Researcher: The target is a CBS domain-containing protein from Bacillaceae, with this sequence: MEIKIRDIMTHNVECCEPTASITELAKKMRDSNVGSIPICENGTLQGIVSDRDIVTRCLAENQMDAKASDIMSADIVSGHPDMSAEEAGQLMAEHQIRRLPILENERIAGIVALGDLSIEKDTDEKAGEALSEISKSA

The starting design is a 65-residue minibinder: SDAARRERAARRARAEAALDRIEAEYPGWSPAELFRYLLREFANRPDGDLDILEIFLLYQERQRQ

Co-folded model of the target and the binder:
């Protein structure tokens, strides 16, 4: 009896457009209390911007006019709604990410955070592995 | 939630205190100098980058006033 990502993911995903400014991105992260924002155009995932991206690539480098498309990661790691929570945790640990966009038919269907995975006993171990891997890269 | 609201308020308060201190001690810094300093200062803090973004937003608010 596996827990599927579709059953634990957040369905109302808050995205920004590729033209979003770093101020718009920072406000979204503050207001939603998240460290990354999916960048979407017409429902299609184009990339991900993290708080780290803004601070290191924009603020510290005097690139205040940058847009999301200028700094987003185009090498997108995503999941599928039929994935198990265990599989999602493994994928997040491998790529050292805390939030995994979920795609269905090439469109964003949801997002799952590491905290969502820690609800189940079996997934607590995978969430701990992901946090350990992310801490090593800091 | 009440926990999330308290967390946001605490981050805002830390940002205000940090920016007040930095502007008093280093009034001539450019934005890049400010944020390079914050990267070093906050390097080992949990959620340090979100704290830096809060400072950035506060900095922008003060510039408009």

Where do they meet?

Modeller: The binder's second and third helices lie against a largely helical patch of the target. Its nonpolar residues include Ile22, Ala26, Ile54, Val55 and Leu59, bordered by charged Arg30, Asp51, Arg52 and Glu61. The first helix reaches the target's loop residue Asn33. All structures here are computed, so every binding effect is a prediction rather than a measurement.

Researcher: Take binder mutations in turn, each against the parent, meaning the best design so far. Does Arg36Leu/Leu50Phe hurt binding?

Modeller: Yes, the predicted loss is large. Arg36 forms a hydrogen bond to the target's Ala60 backbone and a salt bridge with Glu61, and leucine can do neither. Leu50 rests against the target's Asp51, where a ring may fit poorly. The mutant has no reliable pose, and either mutation could be responsible.

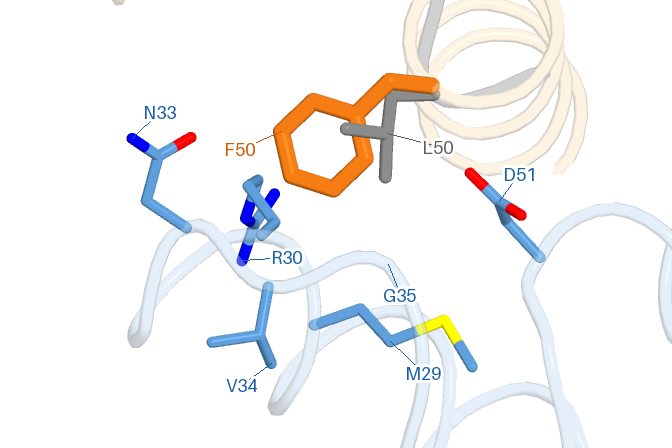
Leu50Phe near target Val34 and Asp51, with the old side chain gray, the new one orange and target residues blue. Dashes in these pictures mark polar contacts in a single prediction; the text counts only contacts that most of the models share.

Researcher: Does Leu57Tyr/Gln60Lys compromise binding relative to the parent?

Modeller: Yes, severely, according to the prediction, which leaves its placement uncertain. Leu57 lies against the target's Ala26, Lys27 and Arg30, while Gln60 hydrogen-bonds to Thr23. Tyrosine adds bulk and lysine adds positive charge near an already basic stretch, but their effects can't be separated.

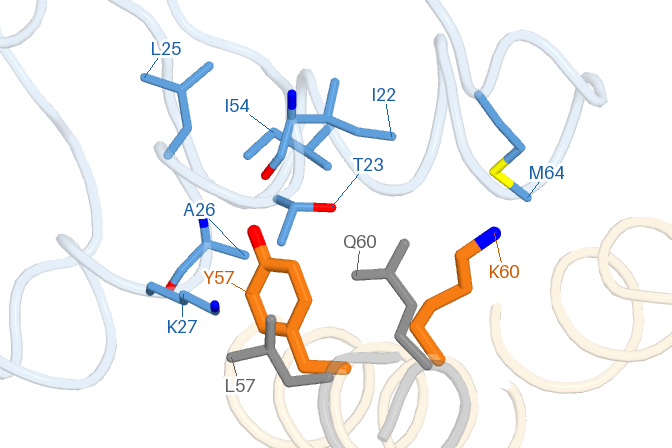
Leu57Tyr/Gln60Lys, laid onto the parent's pose, with target Thr23, Ala26 and Lys27.

Researcher: Is Arg11Phe tolerated without loss of affinity?

Modeller: No, predicted affinity falls sharply, with no dependable pose. Arg11 hydrogen-bonds to the target's Asn33. Phenylalanine has no side-chain donor, so this first-helix position probably needs a polar group.

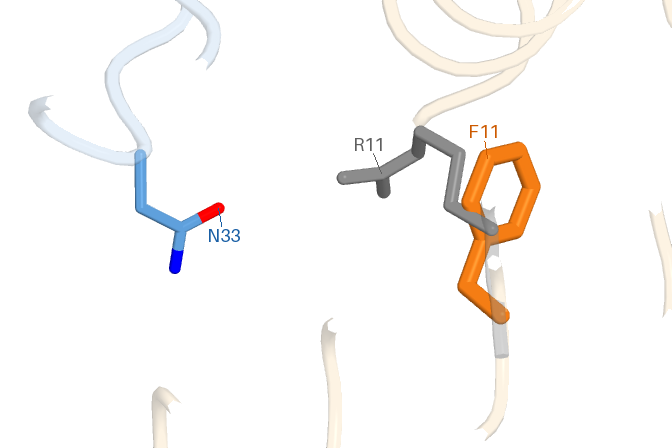
Arg11Phe with target Asn33.

Researcher: Does Asp49Glu hurt binding?

Modeller: No, predicted binding is essentially unchanged, so the parent stays. Both acids form a salt bridge with the target's Arg52 while sitting close to the like-charged Asp51. The longer glutamate also reaches Val55, but binder Phe35 loses touch with target Met64, and binder Phe56 with Thr23. These small shifts may cancel.

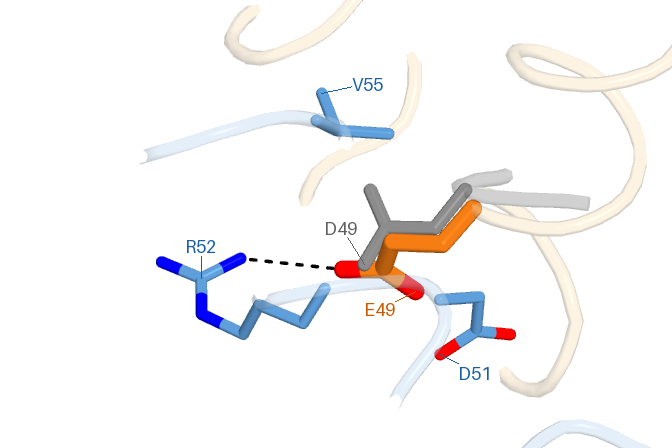
Asp49Glu with target Asp51, Arg52 and Val55.

Researcher: Does Leu53Phe compromise binding?

Modeller: Yes, the mutant is predicted to be far worse and can't be placed with confidence. Leu53 nestles among the target's Ala26, Asp51, Ile54 and Val55, at the heart of the site. Phenylalanine is also hydrophobic, so size or shape is the likely obstacle.

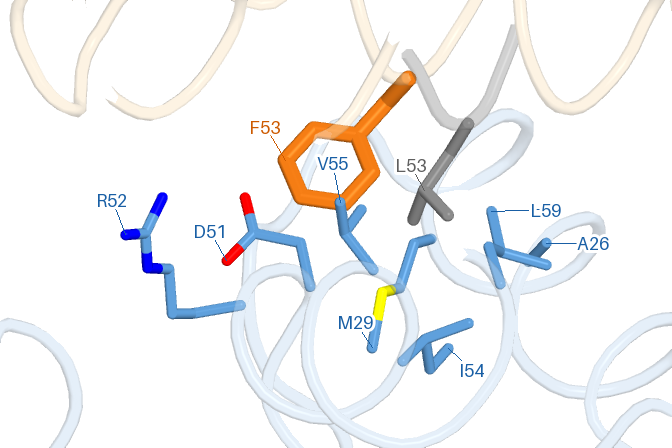
Leu53Phe, laid onto the parent's pose, with target Ala26, Asp51, Ile54 and Val55.

Researcher: Is Glu7Gln/Ile52Arg tolerated?

Modeller: No, much of the predicted affinity is lost, along with any clear pose. Glu7 hydrogen-bonds to the target's Asn33, which glutamine could in principle still do. Ile52 touches the target's Val55, and arginine would bring charge to that nonpolar contact, near target Arg52. That seems the harsher change, though it isn't isolated.

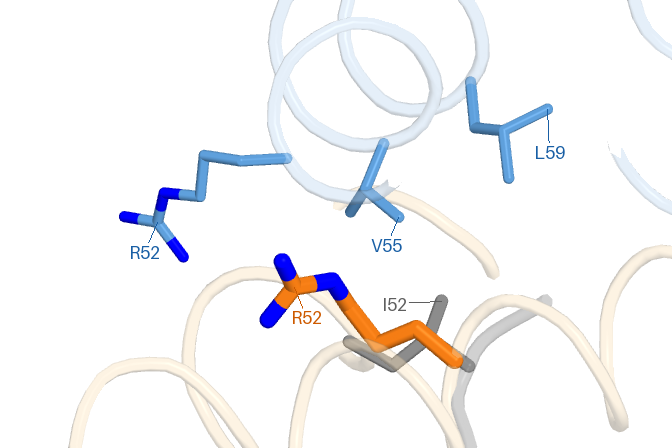
Ile52Arg, laid onto the parent's pose, with target Arg52, Val55 and Leu59.

Researcher: Does Leu57Phe hurt binding?

Modeller: Yes, it is predicted to hurt badly, leaving the complex ill-defined. The space along the target's Ala26, Lys27 and Arg30 seems to suit leucine better than a rigid ring. The earlier tyrosine mutant fits that reading too.

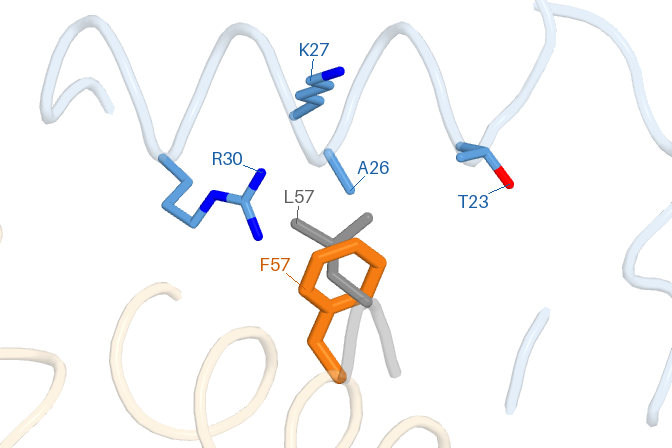
Leu57Phe with target Thr23, Ala26, Lys27 and Arg30.

Researcher: Does Ile52Tyr compromise binding?

Modeller: Yes, the computed drop is large, and no convincing pose emerges. Isoleucine offers the target's Val55 a compact hydrocarbon surface. Tyrosine, like arginine, is longer and has a polar tip, so bulk or polarity may be unwelcome here.

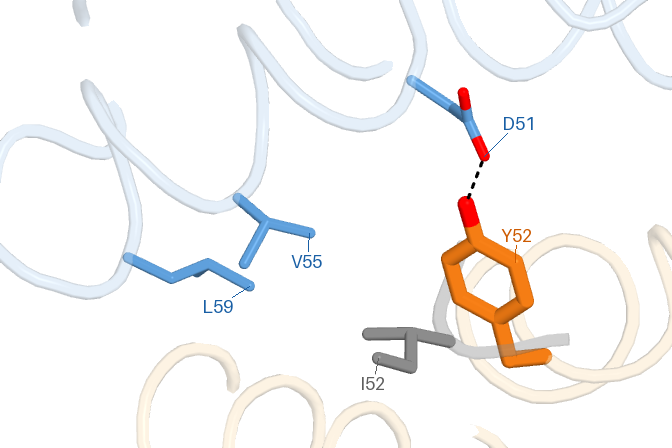
Ile52Tyr with target Asp51, Val55 and Leu59.

Researcher: Is Arg11Gln/Phe56Leu tolerated?

Modeller: No, predicted affinity is far lower and the arrangement is uncertain. Phe56 spreads across the target's Ile22, Thr23, Ala26 and Leu59, which leucine might cover less fully. Glutamine at 11 stays polar but may fall short of the target's Asn33. Either could account for it.

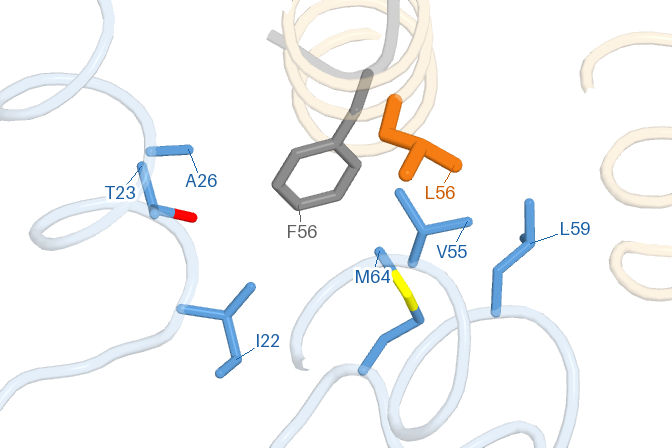
Phe56Leu with target Ile22, Thr23, Ala26 and Leu59.

Researcher: Does Glu54Asp/Phe56Ile hurt binding?

Modeller: Yes, heavily, in a prediction that again yields no trustworthy pose. Glu54 leans on the target's Arg30, and aspartate shortens its reach. Isoleucine removes the broad ring at 56. Both mutants lacking that ring fare poorly, though each carries a second mutation.

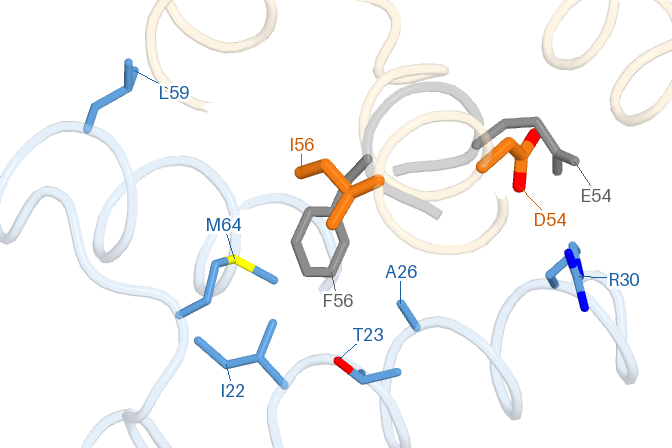
Glu54Asp/Phe56Ile with target Ile22, Ala26, Arg30 and Leu59.

Researcher: Does Arg12Ile/Pro31Asp compromise binding?

Modeller: Yes, predicted binding is much weaker, with the binder's position unresolved. Arg12 sits near the target's Arg30, so removing its charge might relieve repulsion. Pro31, in the second helix, only grazes the target's Leu59 and Met64. Aspartate would put charge beside them, but such light contacts don't readily explain so large a loss.

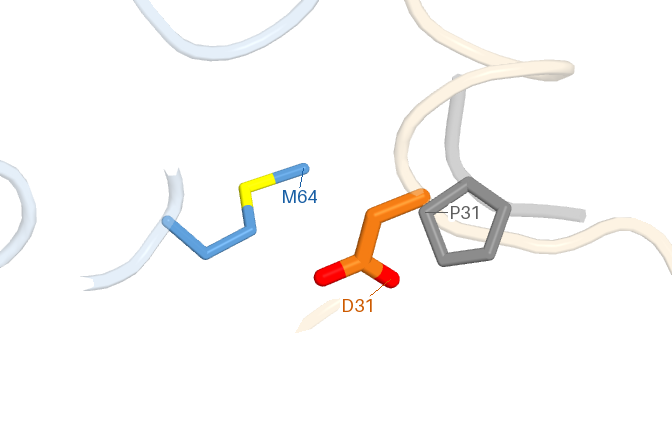
Pro31Asp, laid onto the parent's pose, with target Met64.

Researcher: Is Ala32Ser/Leu39Phe tolerated?

Modeller: No, expected affinity drops steeply and the pose becomes unreliable. Ala32 just brushes the target's Leu59, Ala60 and Asn62, whereas Leu39 sits against Val55 and Thr56. A ring could crowd that contact, although the more polar serine may contribute.

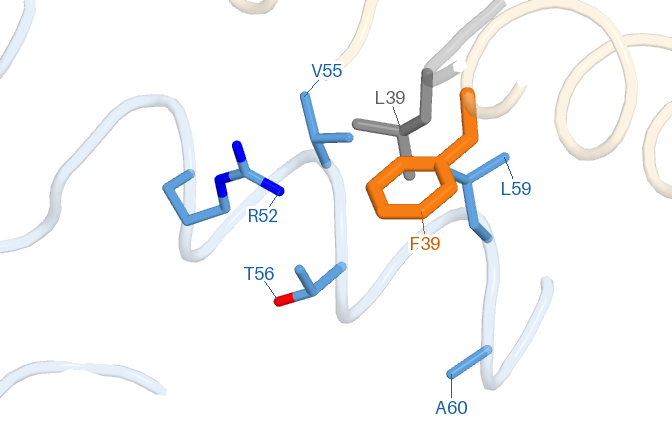
Leu39Phe with target Val55, Thr56 and Leu59.

Researcher: Does Asp47Gln hurt binding?

Modeller: No, it is predicted to help, and this mutant becomes the parent. Asp47, in the loop before the third helix, has no consistent target contact, and glutamine only skims the target's Asn33. That hardly explains the gain. Removing a negative charge near the binder's other acidic residues might matter.

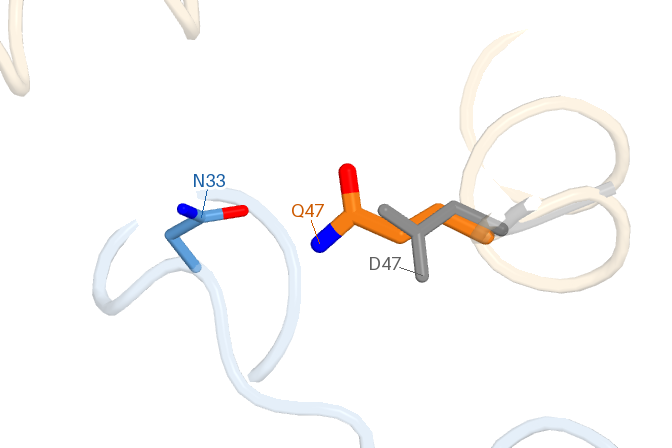
Asp47Gln with target Asn33.

Researcher: Does Asp2Ser/Asp49Phe compromise binding relative to this parent?

Modeller: No, it's a predicted improvement, and both mutations carry forward alongside Gln47. Position 2 has no lasting target contact before or after. Phe49 gives up the salt bridge to the target's Arg52 but removes the like-charge pairing with Asp51, and lies against both residues and Val55. That is the more plausible source of the gain, though Ser2 may share the credit.

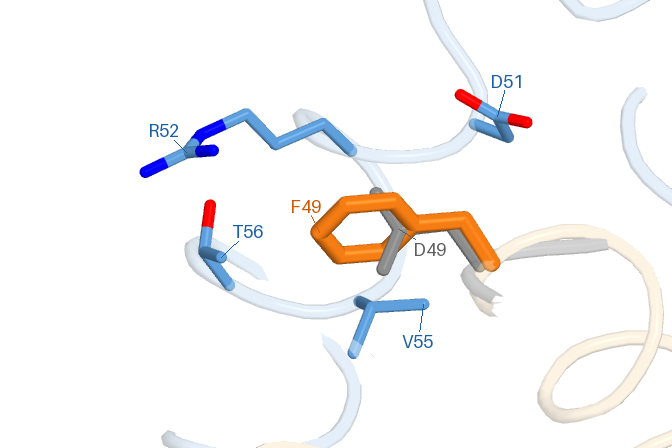
Asp49Phe with target Asp51, Arg52, Val55 and Thr56.

Researcher: Is Phe49Asn tolerated?

Modeller: No, predicted affinity declines, so Phe49 stays. Asparagine still touches the target's Asp51, Arg52 and Val55, so the list of partners doesn't explain it. It is also neutral, which suggests phenylalanine offers more than relief from repulsion, probably a broad nonpolar face. Glutamate reaches Val55 without benefit too, so merely touching it seems insufficient.

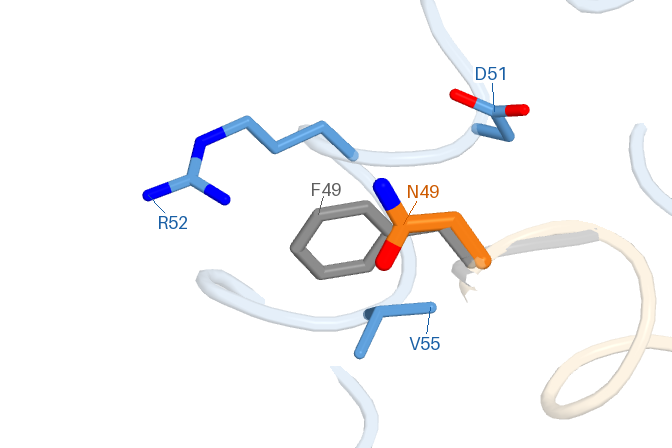
Phe49Asn, with the parent laid onto the mutant's pose, beside target Asp51, Arg52 and Val55.

Researcher: Does Glu54Asp hurt binding?

Modeller: No, computed binding is about the same, and the parent keeps Glu54. Aspartate makes only glancing contact with the target's Arg30, while binder Arg12 no longer sits close to that like charge, perhaps compensating. This points toward Phe56Ile as the trouble in the earlier pair, although that mutant has a different parent.

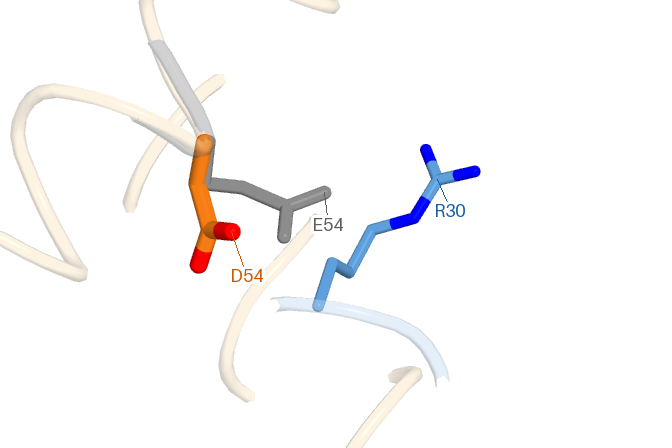
Glu54Asp with target Arg30.

Researcher: Which design is best overall?

Modeller: The one carrying Asp2Ser/Asp47Gln/Asp49Phe, which has a confidently modelled interface and is predicted to bind better than the start: SSAARRERAARRARAEAALDRIEAEYPGWSPAELFRYLLREFANRPQGFLDILEIFLLYQERQRQ

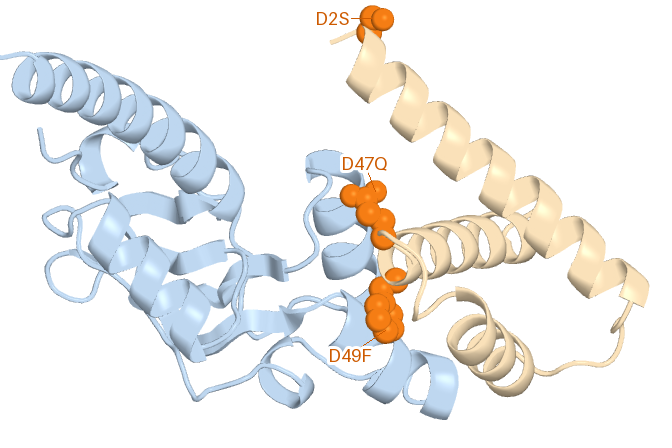
The final complex, target pale blue and binder pale orange, with side chains that differ from the start as orange spheres.

Researcher: What does this target want from a binder?

Modeller: The predictions favor a closely fitted hydrophobic face on the binder's third helix. Ile52, Leu53 and Leu57 cover the target's Val55, Ala26 and their neighbours, and each fares far worse as an aromatic. Phenylalanine suits position 49, over the target's Asp51, Arg52 and Val55. It probably suits 56 too, over Ile22 and Leu59, though that evidence comes from paired mutations. The binder's Phe35 and Leu39 extend this face.

At the rim, the predictions favor keeping Arg11 for the target's Asn33 and, less certainly, Arg36 for the Ala60 backbone and Gln60 for Thr23. Glutamine is preferred to aspartate at binder position 47, while 54 accepts either acid. They argue against rings at the snug aliphatic positions, replacing hydrogen-bonding groups with hydrocarbons, and small polar or acidic side chains at 49.